Scientist: The binder covers a long helix and the face of a neighbouring sheet on its target, a grass bHLH transcription factor ACT-like domain-containing protein.

The target sequence is TDKISILGSTIQYVKQLEEKVKTLEEQNARRTSSESSTGPSGSAESVGGDSNSSVEVTIHENTVLLKICCESRSGVLVMIISKLESLGLSIINTSVLPFTNTYFSISITAKIGEGFSTTVELVNNLNMALRDFS

The starting 77-residue minibinder is SNELYRAIRKTARKIIRLLERAVELVKADTPEAKAEIRRIMKKLAMLFMRLYWLLGGEEGERAARTFQRLDRAMANN

In silico complex, binder last:
Amino acid sequence: TDKISILGSTIQYVKQLEEKVKTLEEQNARRTSSESSTGPSGSAESVGGDSNSSVEVTIHENTVLLKICCESRSGVLVMIISKLESLGLSIINTSVLPFTNTYFSISITAKIGEGFSTTVELVNNLNMALRDFS
Amino acid sequence: SNELYRAIRKTARKIIRLLERAVELVKADTPEAKAEIRRIMKKLAMLFMRLYWLLGGEEGERAARTFQRLDRAMANN
């Protein structure tokens, strides 16, 4: 069917991308052959998946990367930015992609600042704010 | 960096698993399967947003357009 066809072509695209990146990773490892401080340092994947919540947070050094999927409503980006700043984050970059007529995909990069506590509290506060906003 | 490449590959593998599950759900074609497909599409939106962020540039935009085409096709019906 049309759905099976588009799913198949999407799988093919992502598989080709994964393989291309694997090759790049192998080439880079050969050139830099020394230690990378590669431990599992990107460990703070918290968890939008279990509650149908649309927030994922990743910490990388002193930078927080946020992915937010939410309904496309007026003012939602301003609310998110205001909430993040109140939680001790200093916004570096914001990107909004209207993936559908119903949903925004919002990417935010922020620096950890004074007053920031934990990613668990960040996610909890954002989920509450998104629920209350809708 | 190798951390970036690893993050991209991890994200891609999660996407592939969800897409393969979606294929089976489309074949099953039950109301329950359709409900699960909707849940999968929301997860895919977040994962493709992560790809967009990690890749950047033209390839990131290509990933976003790829998801948009999928999303439109899956919403028909």

Colleague: The binder's first and third helices lie along that long helix, and its second reaches the sheet. All structures and binding changes here are computed, not measured in a lab.

Scientist: Is A12V+E20D predicted to weaken the interaction?

Colleague: No, it is essentially unaffected, so the starting design remains the current lead. In binder helix 1, Val12 adds contact with target Val14, while the shorter Asp20 loses the salt bridge to target Lys15.

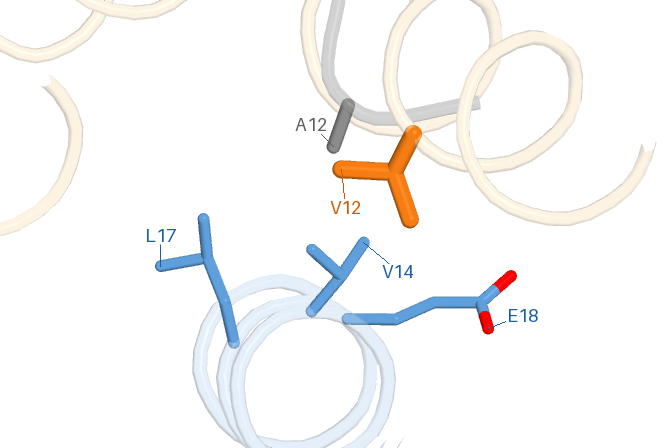
A12V near target Val14, Leu17 and Glu18, with the old side chain gray, the new one orange and target residues blue. Only one of the repeated predictions is pictured each time, with dashes for its possible hydrogen bonds; only those that persist from model to model count as bonds in the text.

Scientist: How does predicted binding shift, if at all, with E20K+E24K+W53Q?

Colleague: It doesn't shift appreciably. Binder Lys20 puts a like charge beside target Lys15, and position 24 has no steady contact either way. In helix 2, Gln53 touches target Lys67 where tryptophan touched Leu65.

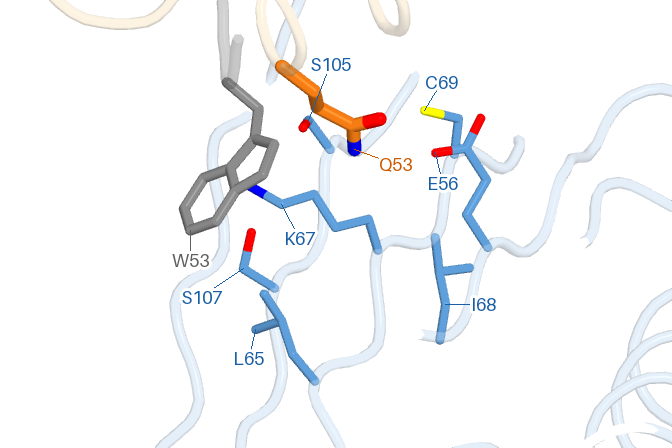
W53Q near target Leu65, Lys67 and Ser105.

Scientist: In the model, does R9K+R69M+A73L tighten or loosen the complex?

Colleague: Neither. Binder Lys9 keeps the salt bridge to target Glu25 but loses the one to Glu18. In helix 3, Met69 and Leu73 rest against target Ile6, without net benefit.

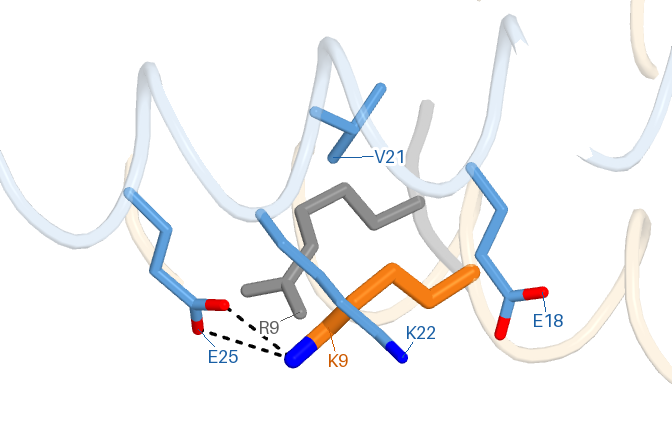
R9K near target Glu18, Val21, Lys22 and Glu25.

Scientist: Would R50N+E59R likely compromise the binder's hold?

Colleague: Unlikely; the predicted hold stays about the same. Binder Asn50 replaces a positive charge near target Lys67 with a hydrogen bond to Glu56, but Arg59 gives up glutamate's hydrogen bond to target Tyr13. The effects may cancel.

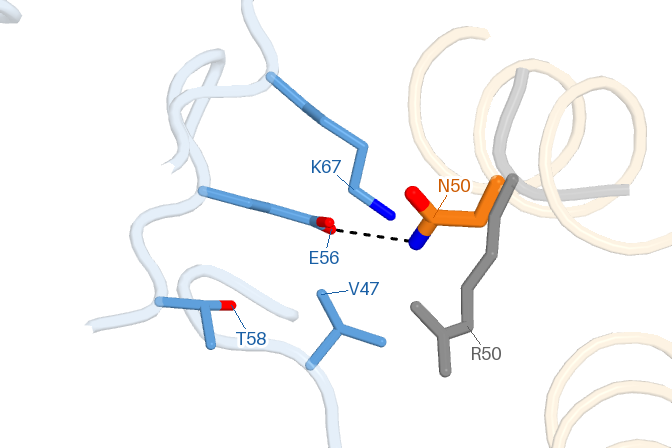
R50N near target Glu56 and Lys67.

Scientist: Does A73E weaken the modelled interaction?

Colleague: No, it barely changes. Binder Glu73 still touches target Ile6, though its charge sits near Asp2. None of the mutations so far is carried forward.

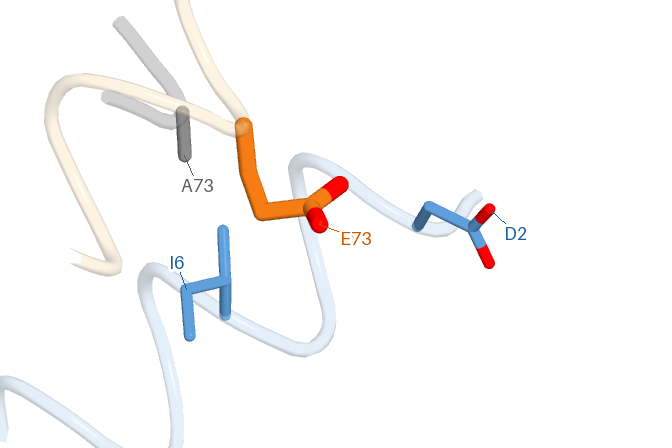
A73E near target Asp2 and Ile6.

Scientist: Which way does A64M move predicted binding?

Colleague: Upward, and this becomes the current lead. Binder position 64, in helix 3, touches Phe99 of the target sheet before and after. Methionine's longer, flexible side chain probably covers that hydrophobic surface more fully.

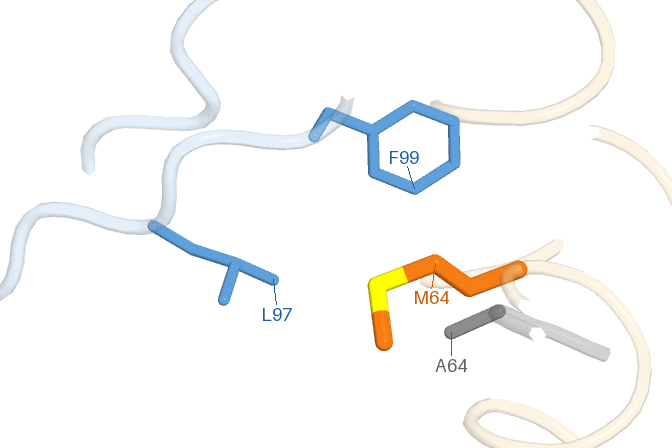
A64M near target Leu97 and Phe99.

Scientist: Does R6A+V23Q+A63V tighten or loosen the modelled complex?

Colleague: It tightens it, and all three join the current lead. Binder position 6 only grazes target Glu25 either way, and Gln23 keeps valine's contact with target Leu7. Binder Val63 stays against target Tyr13, without alanine's backbone hydrogen bond. These contacts don't explain the gain or single out a mutation.

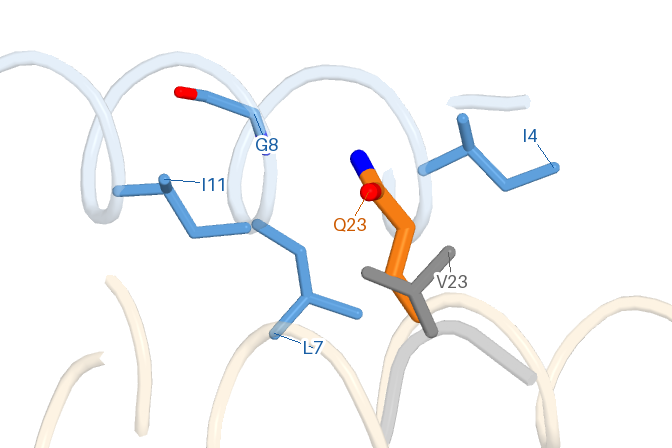
V23Q near target Ile4, Leu7 and Ile11.

Scientist: Would R9H+Q23M+R50H be expected to compromise the hold?

Colleague: Yes, so this step is dropped. Binder Arg9 forms salt bridges with target Glu18 and Glu25, and Arg50 now forms one with Glu56. The largely uncharged histidines offer hydrogen bonds instead. That may be the cost, despite binder Met23 adding contact with target Ile4.

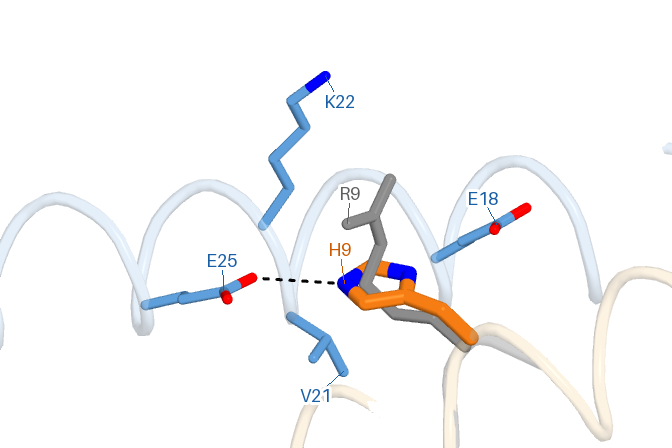
R9H near target Glu18, Val21, Lys22 and Glu25.

Scientist: Is E3L+R13K+R50Y predicted to weaken the interaction?

Colleague: Yes, and it is also dropped. Binder Leu3 finds no steady partner, Lys13 touches target Glu18 without arginine's salt bridge, and Tyr50 trades the bridge to target Glu56 for a hydrogen bond to Glu45. Losing charge pairs together may again be responsible.

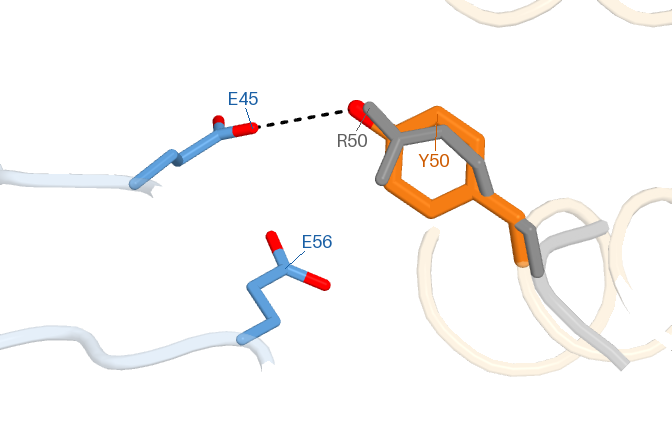
R50Y near target Glu45 and Glu56.

Scientist: How does computed binding shift with E20R+V26I?

Colleague: It hardly moves, so the current lead stays. Binder Ile26 touches target Lys3 as well as Ile4, while Arg20 turns the salt bridge with target Lys15 into a like-charge pairing. That bridge looks dispensable.

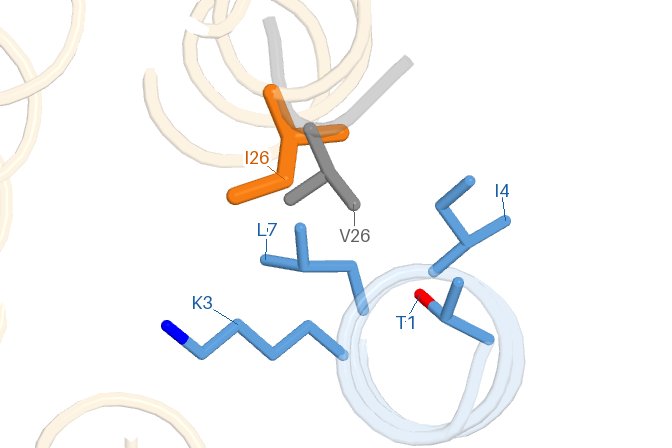
V26I near target Lys3 and Ile4.

Scientist: On the current lead, does A73E tighten or loosen the modelled complex?

Colleague: Neither, and it isn't kept. Binder Glu73 touches target Thr1 in addition to Ile6. This edge of the interface seems tolerant.

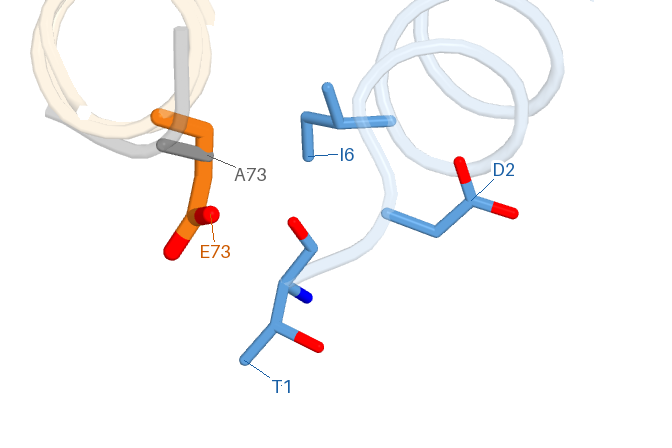
A73E near target Thr1, Asp2 and Ile6.

Scientist: Would A6D+L51H+R62I likely compromise the hold?

Colleague: Unlikely; the predicted hold is similar, so the current lead stands. Binder Asp6 brings a like charge near target Glu25, His51 sits closer against target Leu17 than leucine does, and Ile62 preserves arginine's contact with target Tyr13.

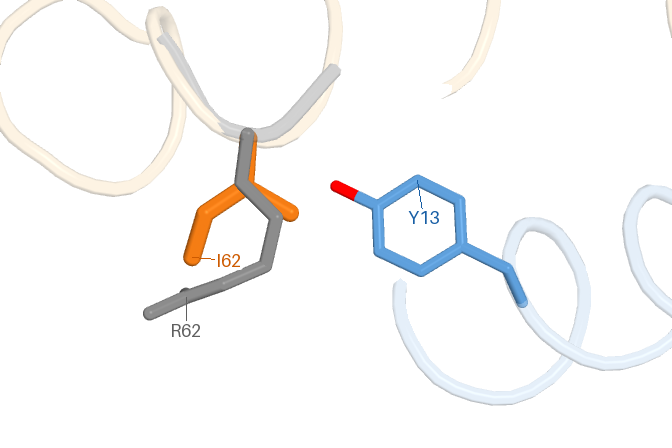
R62I near target Tyr13.

Scientist: Does L19M+A45V weaken the modelled interaction?

Colleague: No, it tightens, and both enter the current lead. Binder Met19 adds target Leu7 to its contacts with Thr10 and Ile11. In helix 2, Val45 reaches target Phe99 as well as Tyr103. Binder Phe48 and Thr66 also gain contact with target Thr10. Fuller nonpolar packing plausibly helps, though this step can't apportion the credit.

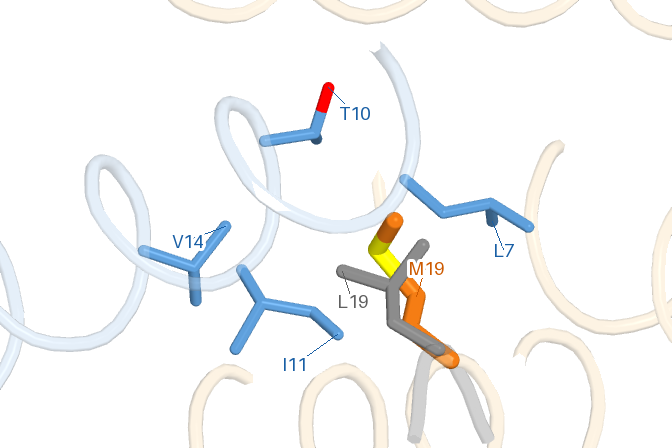
L19M near target Leu7, Thr10 and Ile11.

Scientist: What happens to predicted binding with F48V+M64V+N77Q?

Colleague: It falls sharply, so this is discarded. Binder Phe48, in helix 2, spans the target's helix and sheet, touching Thr10, Val14 and Phe99; valine retains only Phe99. Binder Val64 loses methionine's contact with target Leu97, while position 77 stays marginal. Shrinking two central side chains probably leaves the interface underfilled.

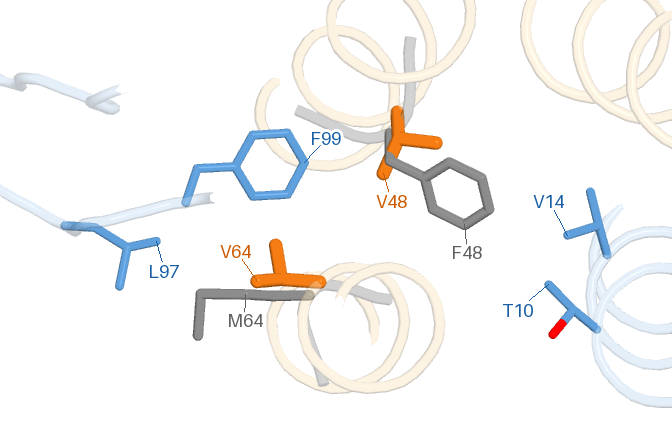
F48V+M64V near target Thr10, Val14, Leu97 and Phe99.

Scientist: In the model, does M49V tighten or loosen the complex?

Colleague: Neither, so methionine stays. Binder Val49 keeps target Cys69 and Phe99 but loses Phe104 and Ser105. Nearby, binder Met46 picks up target Cys69 and Tyr103, perhaps compensating.

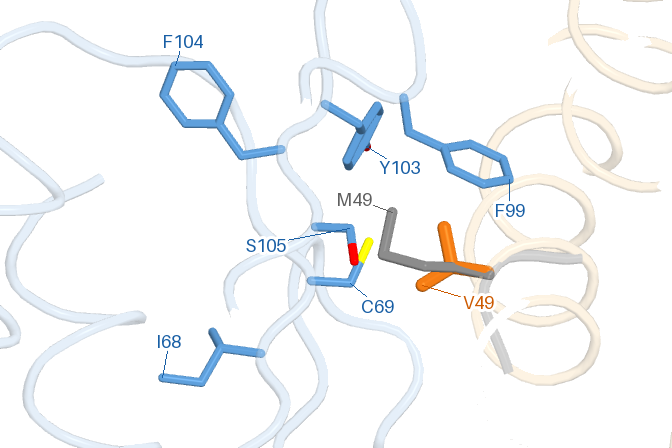
M49V near target Cys69, Phe99, Phe104 and Ser105.

Scientist: Would R9L+Y52R be expected to compromise the hold?

Colleague: Yes, severely, and it isn't kept. Binder Leu9 preserves arginine's packing but neither salt bridge. In helix 2, Tyr52 lies against target Leu97 and Phe99, which Arg52 scarcely reaches, and binder Phe48 loses Phe99 too. A charged side chain probably suits that hydrophobic patch poorly.

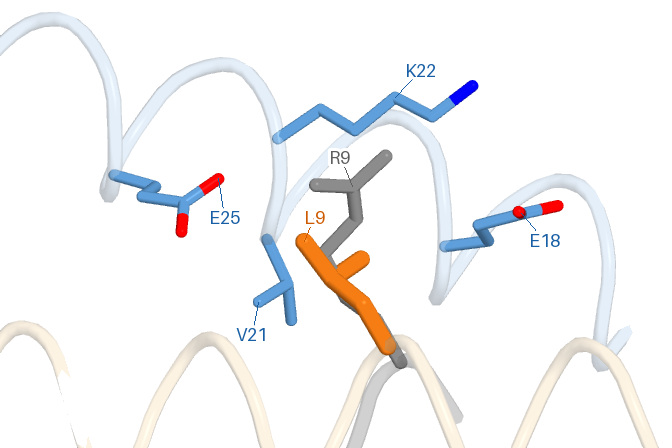
R9L near target Glu18, Val21, Lys22 and Glu25.

Scientist: Is M19L+M74F predicted to weaken the interaction?

Colleague: No, it is essentially unaffected, and the current lead stays. Binder Leu19 gives up target Leu7, while Phe74 keeps methionine's contacts with target Lys3 and Leu7. This hints that A45V mattered more than L19M earlier, though Phe74 could be masking a loss.

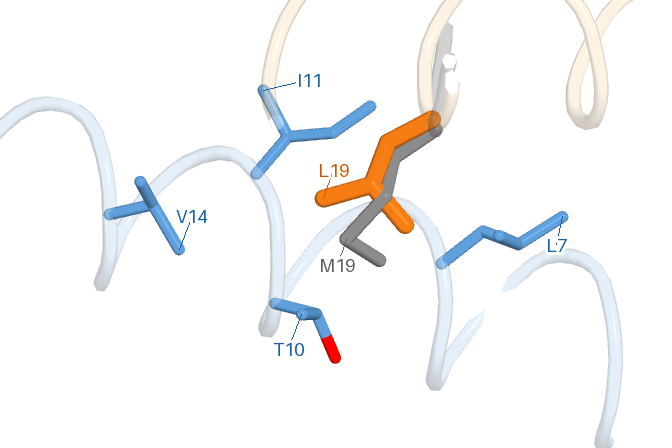
M19L near target Leu7, Thr10 and Ile11.

Scientist: How does predicted binding shift with R9M+M19L?

Colleague: It doesn't shift enough to replace the current lead. Binder Leu19 again loses target Leu7. Binder Met9 lies along target Glu18, Val21 and Lys22 without salt bridges, so those bridges seem optional. That points toward Y52R as the main problem in R9L+Y52R, although leucine and methionine aren't identical.

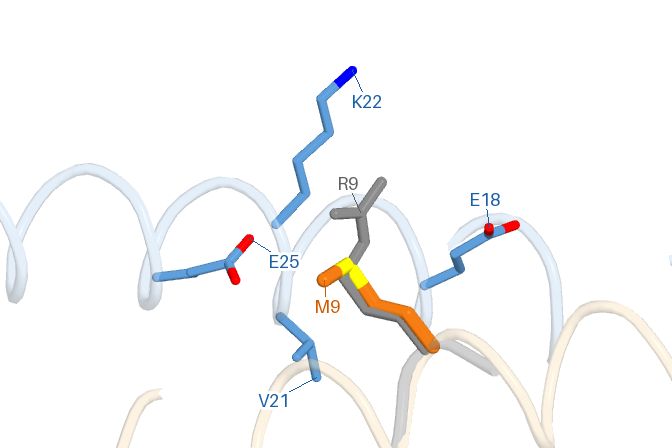
R9M near target Glu18, Val21, Lys22 and Glu25.

Scientist: Does I15M+F48Q tighten or loosen the modelled complex?

Colleague: It loosens it greatly and is discarded. Binder Met15 loses isoleucine's contact with target Val14, and polar Gln48 keeps Phe99 but loses Thr10 and Val14. Both replacements of binder Phe48 accompany large predicted losses, suggesting its ring matters, though neither comes alone.

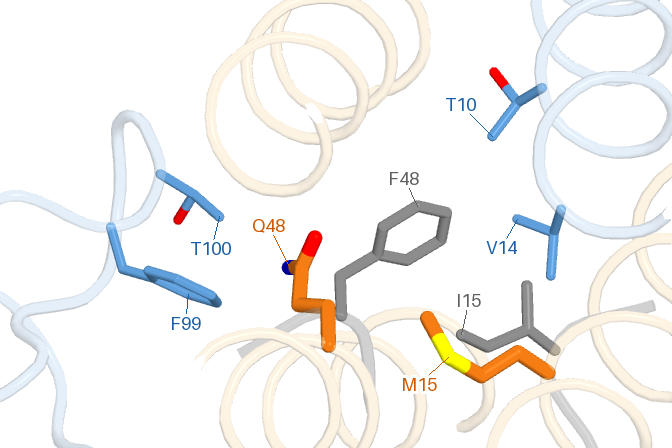
I15M+F48Q near target Thr10, Val14 and Phe99.

Scientist: Which design comes out best overall?

Colleague: The one carrying R6A+L19M+V23Q+A45V+A63V+A64M. It is predicted to bind far better than the start, with a confidently modelled interface.

Its sequence is SNELYAAIRKTARKIIRLMERAQELVKADTPEAKAEIRRIMKKLVMLFMRLYWLLGGEEGERVMRTFQRLDRAMANN

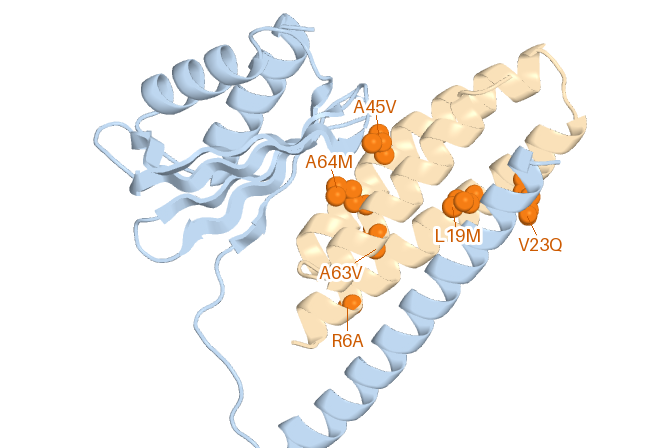
The final complex, with the target pale blue, the binder pale orange and side chains that differ from the start as orange spheres.

Scientist: So what does this target want from a binder?

Colleague: The predictions favor hydrophobic coverage of target Phe99, Leu97 and Tyr103, continuing onto Thr10 and Val14 of the helix. On the binder, that means aromatic rings at 48 and 52, a long nonpolar side chain at 64 and probably valine at 45. Only A64M shows a predicted gain in isolation. Along the target helix, binder Ile15 covers Val14, and either methionine or leucine suits position 19.

Charge pairs appear secondary. Binder position 20 tolerates charge reversal and position 9 accepts methionine, but Arg13 and Arg50 are worth keeping opposite target Glu18 and Glu56, since predicted binding drops when Arg50's bridge is lost along with Arg9's or Arg13's. Changes at binder position 73 offer little. Above all, the predictions argue against shrinking the side chains at 48 and 64 together, or putting polar or charged ones at 48 or 52.